# Interface mutations in a nanobody directed at a Pseudomonas anti-anti-sigma factor

The target is an anti-anti-sigma factor from Pseudomonas: MIAAESQNGVTRMAVQGEMTIYTAAELAAAWRPWLANPQSWELDLTQVPEMDGAGLQLLLLAQRELSAAGVALSLLATSPAVEQVLELCRLNSHFQGQHRA

The starting binder is a nanobody, numbered sequentially along its chain: EVQLLESGGGLVQPGGSLRLSCAASGFTFSSFKMSWVRQAPGKGPEWVSGINHRTGRTYYARSVEGRFTISRDNSKNTLYLQMNSLRAEDTAVYYCAKGLILGLGEGSAWPKHRGQGTLVTVSS

Here is the predicted structure of the unmutated complex.
Amino acid sequence: MIAAESQNGVTRMAVQGEMTIYTAAELAAAWRPWLANPQSWELDLTQVPEMDGAGLQLLLLAQRELSAAGVALSLLATSPAVEQVLELCRLNSHFQGQHRA
Amino acid sequence: EVQLLESGGGLVQPGGSLRLSCAASGFTFSSFKMSWVRQAPGKGPEWVSGINHRTGRTYYARSVEGRFTISRDNSKNTLYLQMNSLRAEDTAVYYCAKGLILGLGEGSAWPKHRGQGTLVTVSS
Repeated sequence: MIAAESQNGVTRMAVQGEMTIYTAAELAAAWRPWLANPQSWELDLTQVPEMDGAGLQLLLLAQRELSAAGVALSLLATSPAVEQVLELCRLNSHFQGQHRA
Repeated sequence: EVQLLESGGGLVQPGGSLRLSCAASGFTFSSFKMSWVRQAPGKGPEWVSGINHRTGRTYYARSVEGRFTISRDNSKNTLYLQMNSLRAEDTAVYYCAKGLILGLGEGSAWPKHRGQGTLVTVSS
């Protein structure tokens, strides 16, 4: 589930629980209001004990929506499980630095 | 209140080196990922580098990989960027930011918690 609030132009958002195929629809529904007319997100994933490809796709969706709205997504901290998934994505070279120059 | 203060910028010739520092206060520095972001004249913000708070693992934009080194000293609440083999295209204002910044692209917004920046000019 999520805990979110907006103050001073920033949405602080914490996810508590899995980010997986089993929870993706519930999380997407919970995120949707915060993606409408969004502010910049500060995202805390330290309480996410498990992430799979569906969870990663939700993070990618949020990043794309926030970028299209001209606001930033800042990943404050991650659980070990989330960190492992993000490292796999970096090995595929789609998140960091490509075509940025 | 989150406060970040960048320093160490200046004028340098191509091929030169600079070391940037960022003093952090108002939050538990050791608990958060950190990033460097830069803005060249007439351009939008560009993510440069990031560092993990727990493992110390580092991440770099392709344009700076092999030339820049990010590091942190949690005992001093300080983030660093060692910039070597500087090129004219590295000329920018460099900002320290809280978190690993995702989603910096065309039409990009600035991360909310960042410093005032320090200017690096590489003059050919």

All structures and binding outcomes described here are predicted by computation, and none has been measured.

## CDR2 and the acidic helix, with a CDR3 leucine

For this binder, R54N+R57S is predicted to help binding. In CDR2, Arg57 gives up a salt bridge with Glu87 on a target helix, and Ser57 hydrogen-bonds to that glutamate instead. Position 54 stays peripheral, grazing target Pro80 as arginine and Thr78 and Glu83 as asparagine. Shorter polar side chains may fit better here, although neither mutation can be credited alone. This mutant becomes the parent.

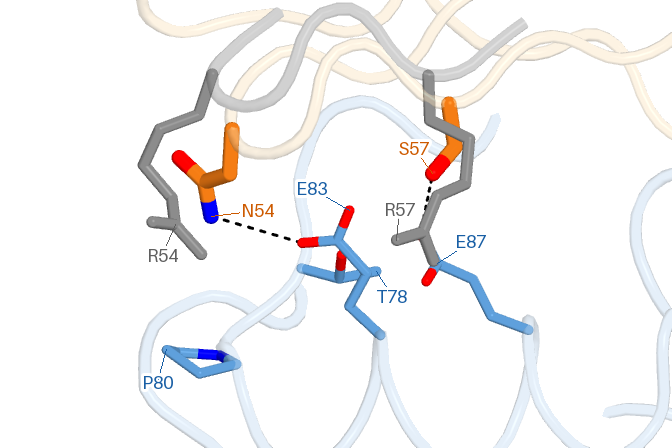
R54N+R57S beside target Thr78, Pro80, Glu83 and Glu87, with old side chains in gray, new ones in orange and target residues in blue. These views use one predicted model apiece and draw its polar contacts as dashes; some don't hold up in repeat predictions, and the text doesn't count them.

According to the prediction, N52K+L102Y probably impairs binding severely. In the parent, Asn52 of CDR2 hydrogen-bonds to target Glu83, while Leu102 of CDR3 pairs its backbone with target Leu73 and lies against Leu73, Leu75 and Phe95. The mutant cannot be placed reliably on the target, so its contacts cannot show which mutation is responsible. Both are dropped.

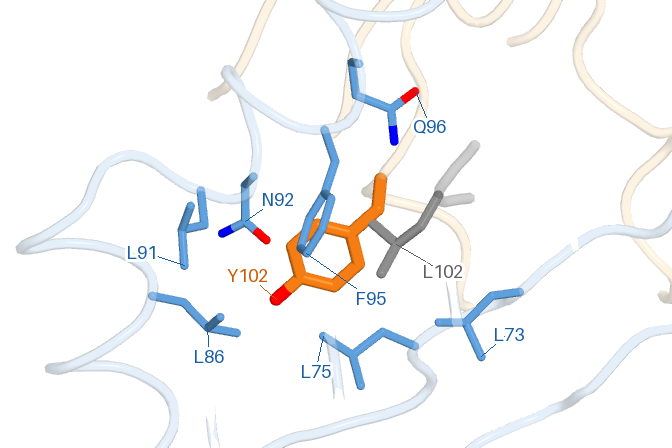
L102Y, with the mutant superimposed on the parent's pose, near target Leu73, Leu75, Leu86 and Phe95.

## CDR1 and CDR3 around target Leu76

The predicted outcome of F32I is a gain of affinity. This CDR1 residue rests on Leu76, in a target loop, both before and after the mutation. The pose shifts, and the binder loses the contact of His53 with target Ala77 and the hydrogen bonds from Tyr59 to target Glu87 and from Lys98 to target Ser74. The smaller aliphatic side chain may seat better against the leucine. F32I is carried forward.

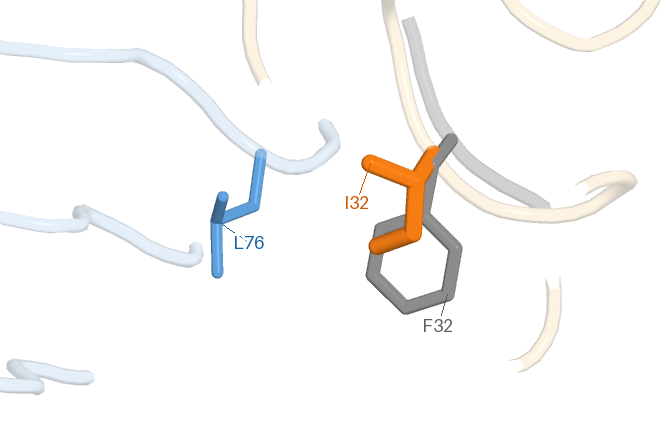
F32I beside target Leu76.

The computed call for L104M is that binding stays about level. As either leucine or methionine, this CDR3 residue only brushes target Gln96, so exchanging one hydrophobic side chain for another presumably alters little. The parent keeps Leu104.

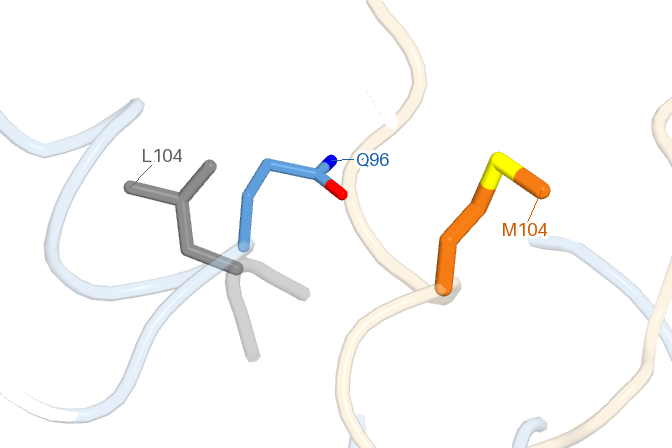
L104M near target Gln96, with the parent superimposed on the mutant's pose.

The I32Y mutant's affinity for the target is estimated to be lower than that of the parent. Tyr32 still lies against target Leu76, and binder Lys98 regains its backbone hydrogen bond to target Ser74. Since both phenylalanine and tyrosine rank below isoleucine, the site appears to prefer a compact branched side chain to a ring. Ile32 stays.

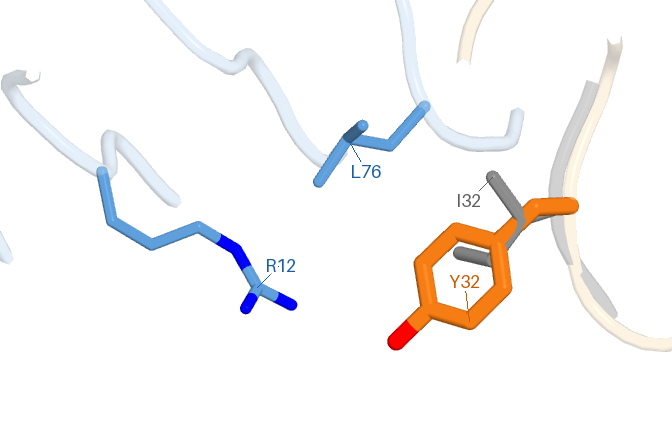
I32Y beside target Arg12 and Leu76.

In this binder, K98E is expected to hinder binding. Lys98, at the base of CDR3, forms a salt bridge with Glu42 on a target strand and leans on target Leu76. Glutamate preserves the leucine contact but brings a negative charge close to Glu42, which likely turns attraction into repulsion. The lysine is retained.

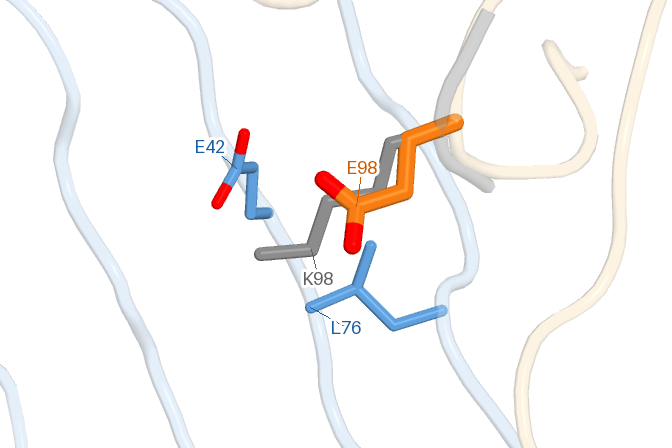
K98E beside target Glu42 and Leu76.

## CDR3 along the target strand

As modelled, A109D probably makes no difference to binding. Binder Ala109 touches target Gly70, Val71 and Ala72, where a loop runs into a strand, whereas Asp109 finds no lasting partner. The pose shifts, and binder Gly103 gains a backbone hydrogen bond with target Leu73, which may offset the lost packing. The mutation is not adopted.

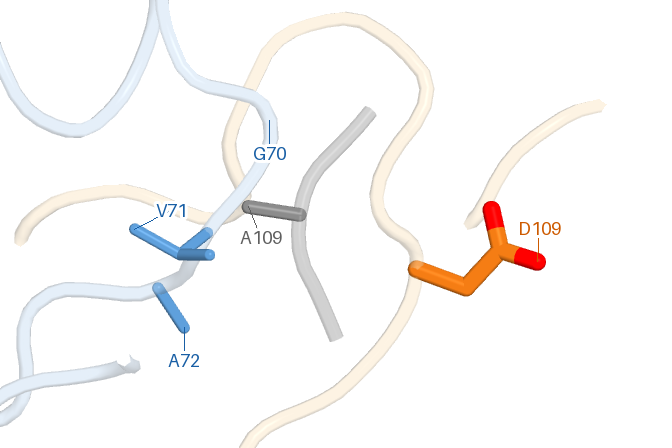
A109D near target Gly70, Val71 and Ala72.

For G99L, the prediction is a large loss of affinity. Gly99 of CDR3 lies just within reach of target Ser74, Leu75 and Leu76, and with leucine in its place no dependable pose emerges. A plausible reading is that a bulky side chain disturbs the close approach that lets neighbouring binder Leu100 pair its backbone with target Leu75. The parent is unchanged.

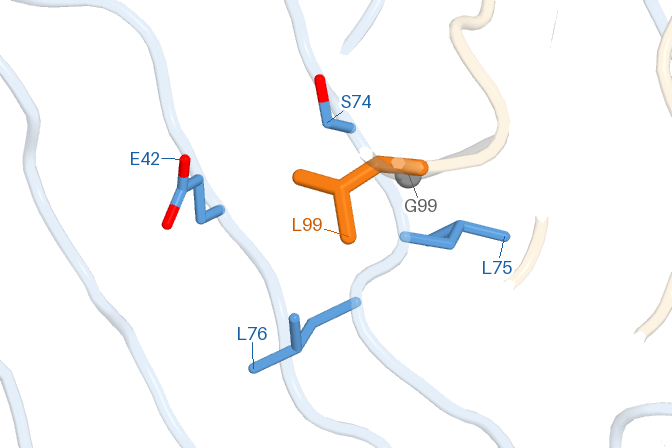
G99L with target Glu42, Ser74, Leu75 and Leu76.

## Polar contacts with the helix and the target's loops

The call for S57M is that predicted binding goes down. Binder Ser57 hydrogen-bonds to target Glu87, while methionine merely lies against it. A carboxylate is generally better served by a hydroxyl than by a largely nonpolar neighbour, which may explain the difference. Ser57 remains.

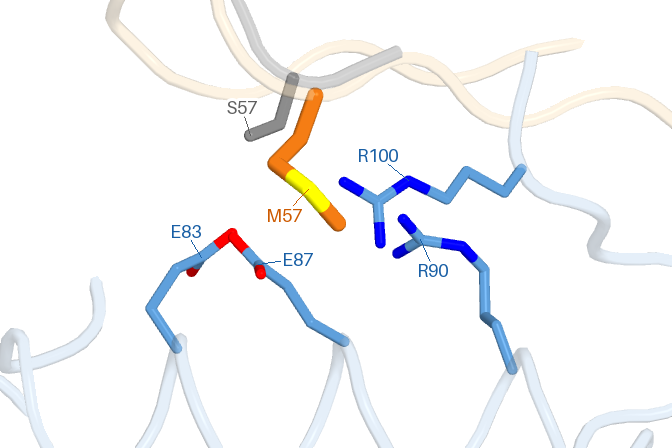
S57M near target Glu83, Glu87 and Arg90.

The affinity of the K112N mutant is estimated to fall below the parent's. Lys112, late in CDR3, donates a hydrogen bond to the backbone of target Asn8 and touches target Val10. Asparagine keeps only the valine contact, perhaps because it is too short to reach the loop backbone. Binder Leu102 also parts from target Phe95, and the mutation is set aside.

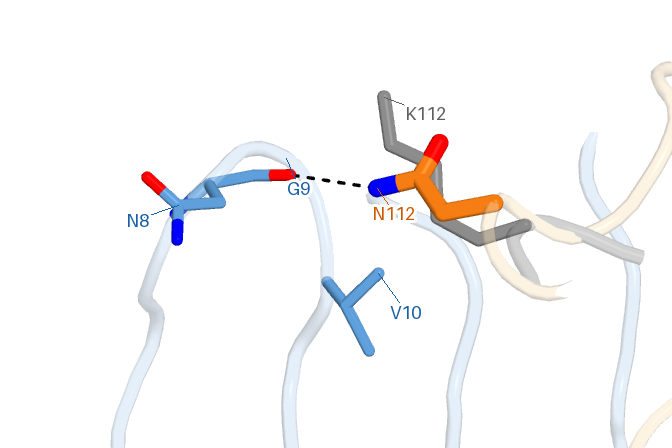
K112N beside target Asn8, Gly9 and Val10.

For this binder, Y59R+K112A is predicted to hinder binding. Tyr59 of CDR2 hydrogen-bonds to target Glu83 and rests against target Arg90, whereas Arg59 loses that bond and sets one positive charge beside another. Ala112 still touches target Val10 but lacks the bond to Asn8. New contacts, from binder Asn52 to target Glu87 and binder His53 to target Ala77, apparently do not compensate. Either mutation could contribute, and neither is kept.

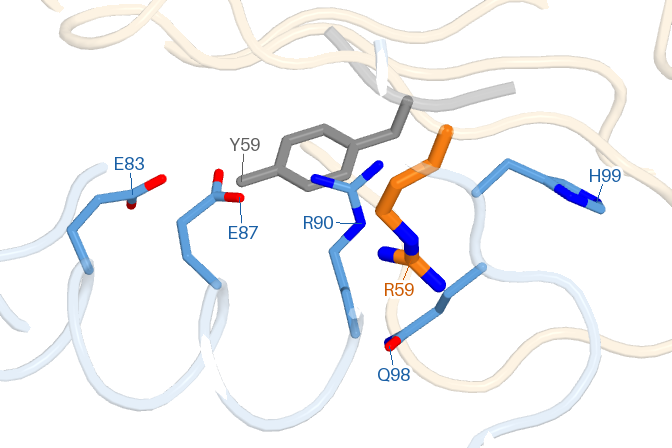
Y59R near target Glu83, Glu87 and Arg90.

K33E probably impairs binding, and by a wide margin in the prediction. Lys33 of CDR1 runs along target Leu75 to Thr78, hydrogen-bonds to Thr78 and forms a salt bridge with Glu83, thereby engaging both loop and helix. Glutamate retains the backbone pairing with Leu76 and some packing, and binder His53 again meets target Ala77. The bonds to Thr78 and Glu83 vanish, however, which suggests that the long, positive side chain is central here. Lys33 is preserved.

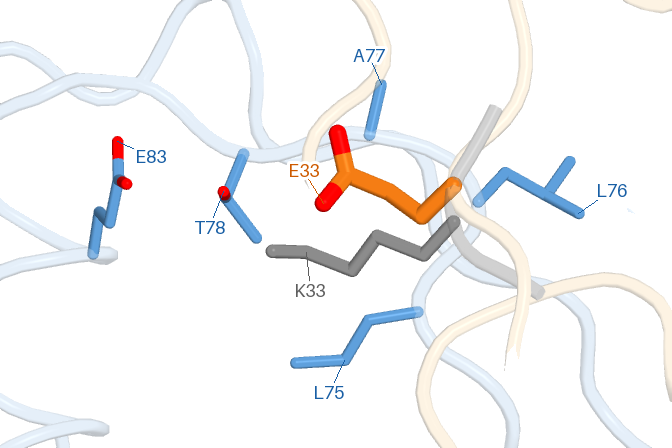
K33E with target Leu75, Leu76, Ala77, Thr78 and Glu83.

The predicted outcome of N52F+S57G is a steep loss of affinity. Binder Asn52, which only skims target Glu83 in this parent, becomes a ring pressed against Glu83 and Glu87. Gly57 lacks the serine's hydrogen bond to Glu87, and binder Tyr59 loses its own to Glu83. Covering acidic groups while removing their polar partners is likely to be costly, though the two mutations' effects cannot be separated. The parent stands.

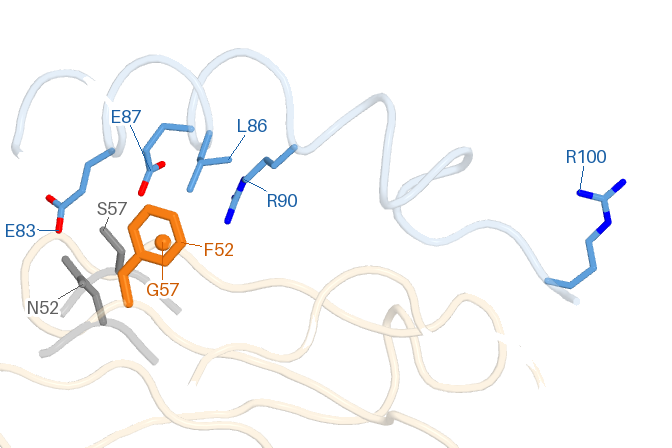
N52F+S57G near target Glu83, Leu86, Glu87 and Arg90.

## The CDR3 stem and the hydrophobic surface

For I101F, the computed call is that binding goes up. Ile101 of CDR3 contacts target Ser74, whereas phenylalanine extends across Ala72, Leu73 and Ser74. The pose shifts, costing binder Leu102 its backbone hydrogen bond with target Leu73 and its contact with Phe95. Broader coverage of the strand by a flat ring seems to outweigh these losses. This mutant becomes the parent.

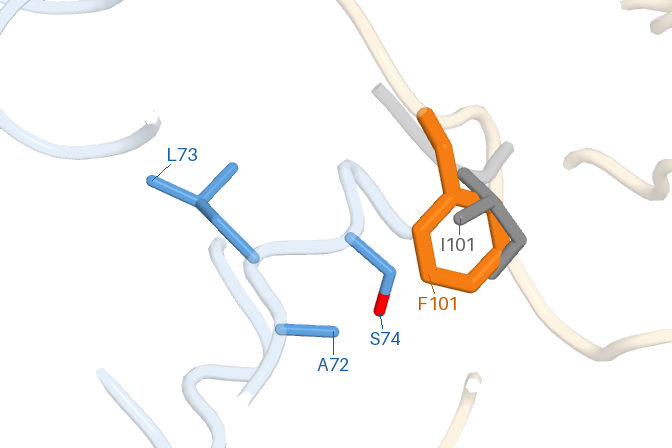
I101F beside target Ala72, Leu73 and Ser74.

The K98Y mutant's affinity is estimated to be far lower than that of the parent. Tyrosine lies against target Glu42 and Leu76 but cannot reproduce the lysine's salt bridge. Taken with K98E, this suggests that contact with Leu76 is insufficient and that the position needs a positive charge facing Glu42. Lys98 is again kept.

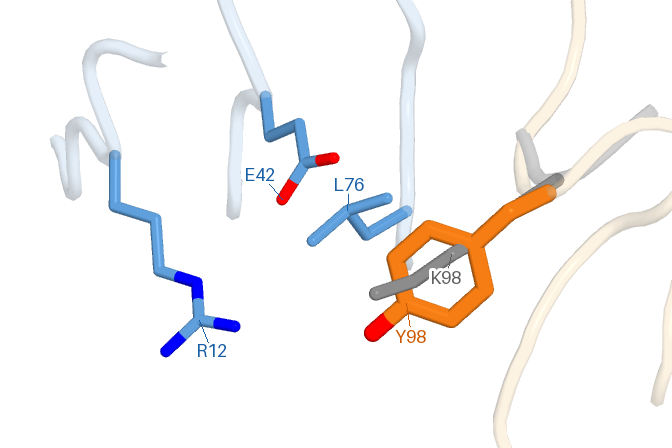
K98Y with target Arg12, Glu42 and Leu76.

In this binder, L102F+L104F is expected to hinder binding greatly. Leu102 nestles among target Leu59, Leu75 and Leu86, but Phe102 only grazes Gln63, Leu75 and Leu86, and position 104 loses its faint contact with Gln63. Binder Ser57, Tyr59 and Leu100 also lose packing, although Tyr59 gains a hydrogen bond to target Glu87. A ring at 102 may fit the leucine cluster poorly, but that mutation is not tested alone. Both leucines stay.

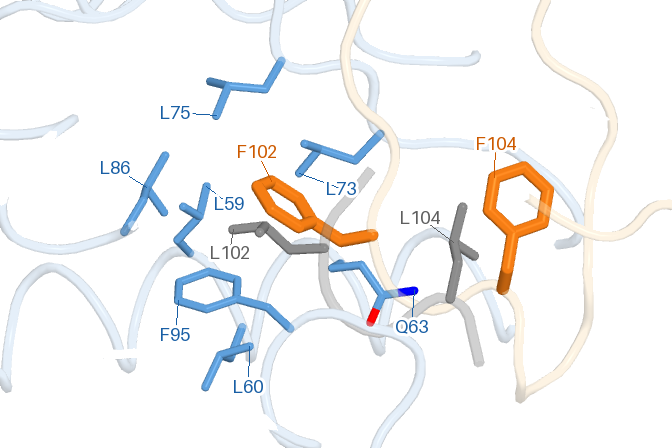
L102F+L104F near target Leu59, Gln63, Leu75 and Leu86.

By prediction, G99H probably impairs binding severely. Histidine makes more contact than glycine, touching target Glu42, Ser74, Leu75 and Leu76 and hydrogen-bonding to Ser74, while binder Leu102 gains a backbone bond to target Gln63. Yet binder Lys98 loses its hold on Glu42 and Leu76, and binder His113 loses its hydrogen bond to Glu42. As with leucine, bulk at 99 appears to disrupt the surrounding interface, and glycine is retained.

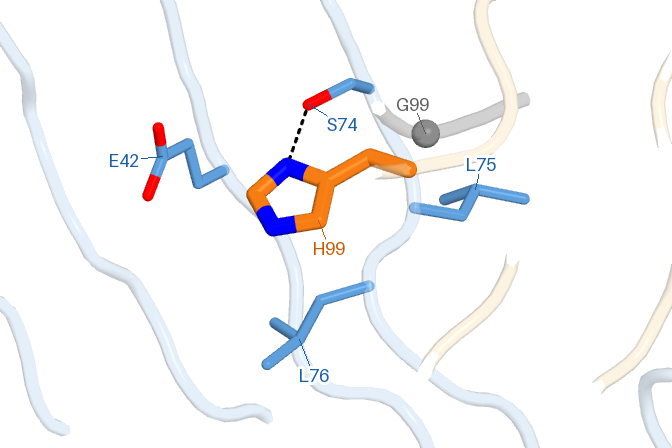
G99H with target Glu42, Ser74, Leu75 and Leu76.

## The interface as a whole

The best design in the series carries F32I+R54N+R57S+I101F and is predicted to bind far better than the starting nanobody, with a confidently modelled interface.

Its sequence is: EVQLLESGGGLVQPGGSLRLSCAASGFTFSSIKMSWVRQAPGKGPEWVSGINHNTGSTYYARSVEGRFTISRDNSKNTLYLQMNSLRAEDTAVYYCAKGLFLGLGEGSAWPKHRGQGTLVTVSS

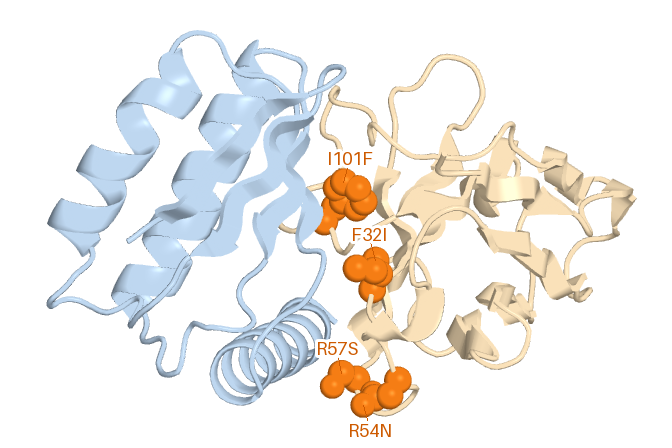
The whole final complex, with the target in pale blue, the binder in pale orange and the side chains that differ from the start as orange spheres.

The predictions favor a binder that meets the target's acidic residues with positive or polar groups. Binder Lys33 pairs with target Glu83, and Lys98, supported by His113, with target Glu42. In CDR2, the preferred set is Asn52, Ser57 and Tyr59, which presents small polar side chains and a phenolic hydroxyl to target Glu83 and Glu87. Lysine is also preferred at binder position 112, although in the final model it only contacts target Gly9 and Val10, without the earlier hydrogen bond.

Along the target strand and the neighbouring leucines, the predictions favor a match in shape. The binder does best with compact Ile32 on target Leu76, glycine at 99 beside the backbone pairing of Leu100, aromatic Phe101 across target Ala72 to Ser74, and Leu102 in the target's leucine cluster. Binder positions 104 and 109 tolerate methionine and aspartate, respectively, without predicted benefit.

The predictions argue against giving up the positive charge at binder positions 33 or 98, adding bulk at 99, or placing a ring at 32 or methionine at 57. Large residues at 52, arginine at 59 and rings at 102 also look unfavorable, though that evidence comes only from double mutants.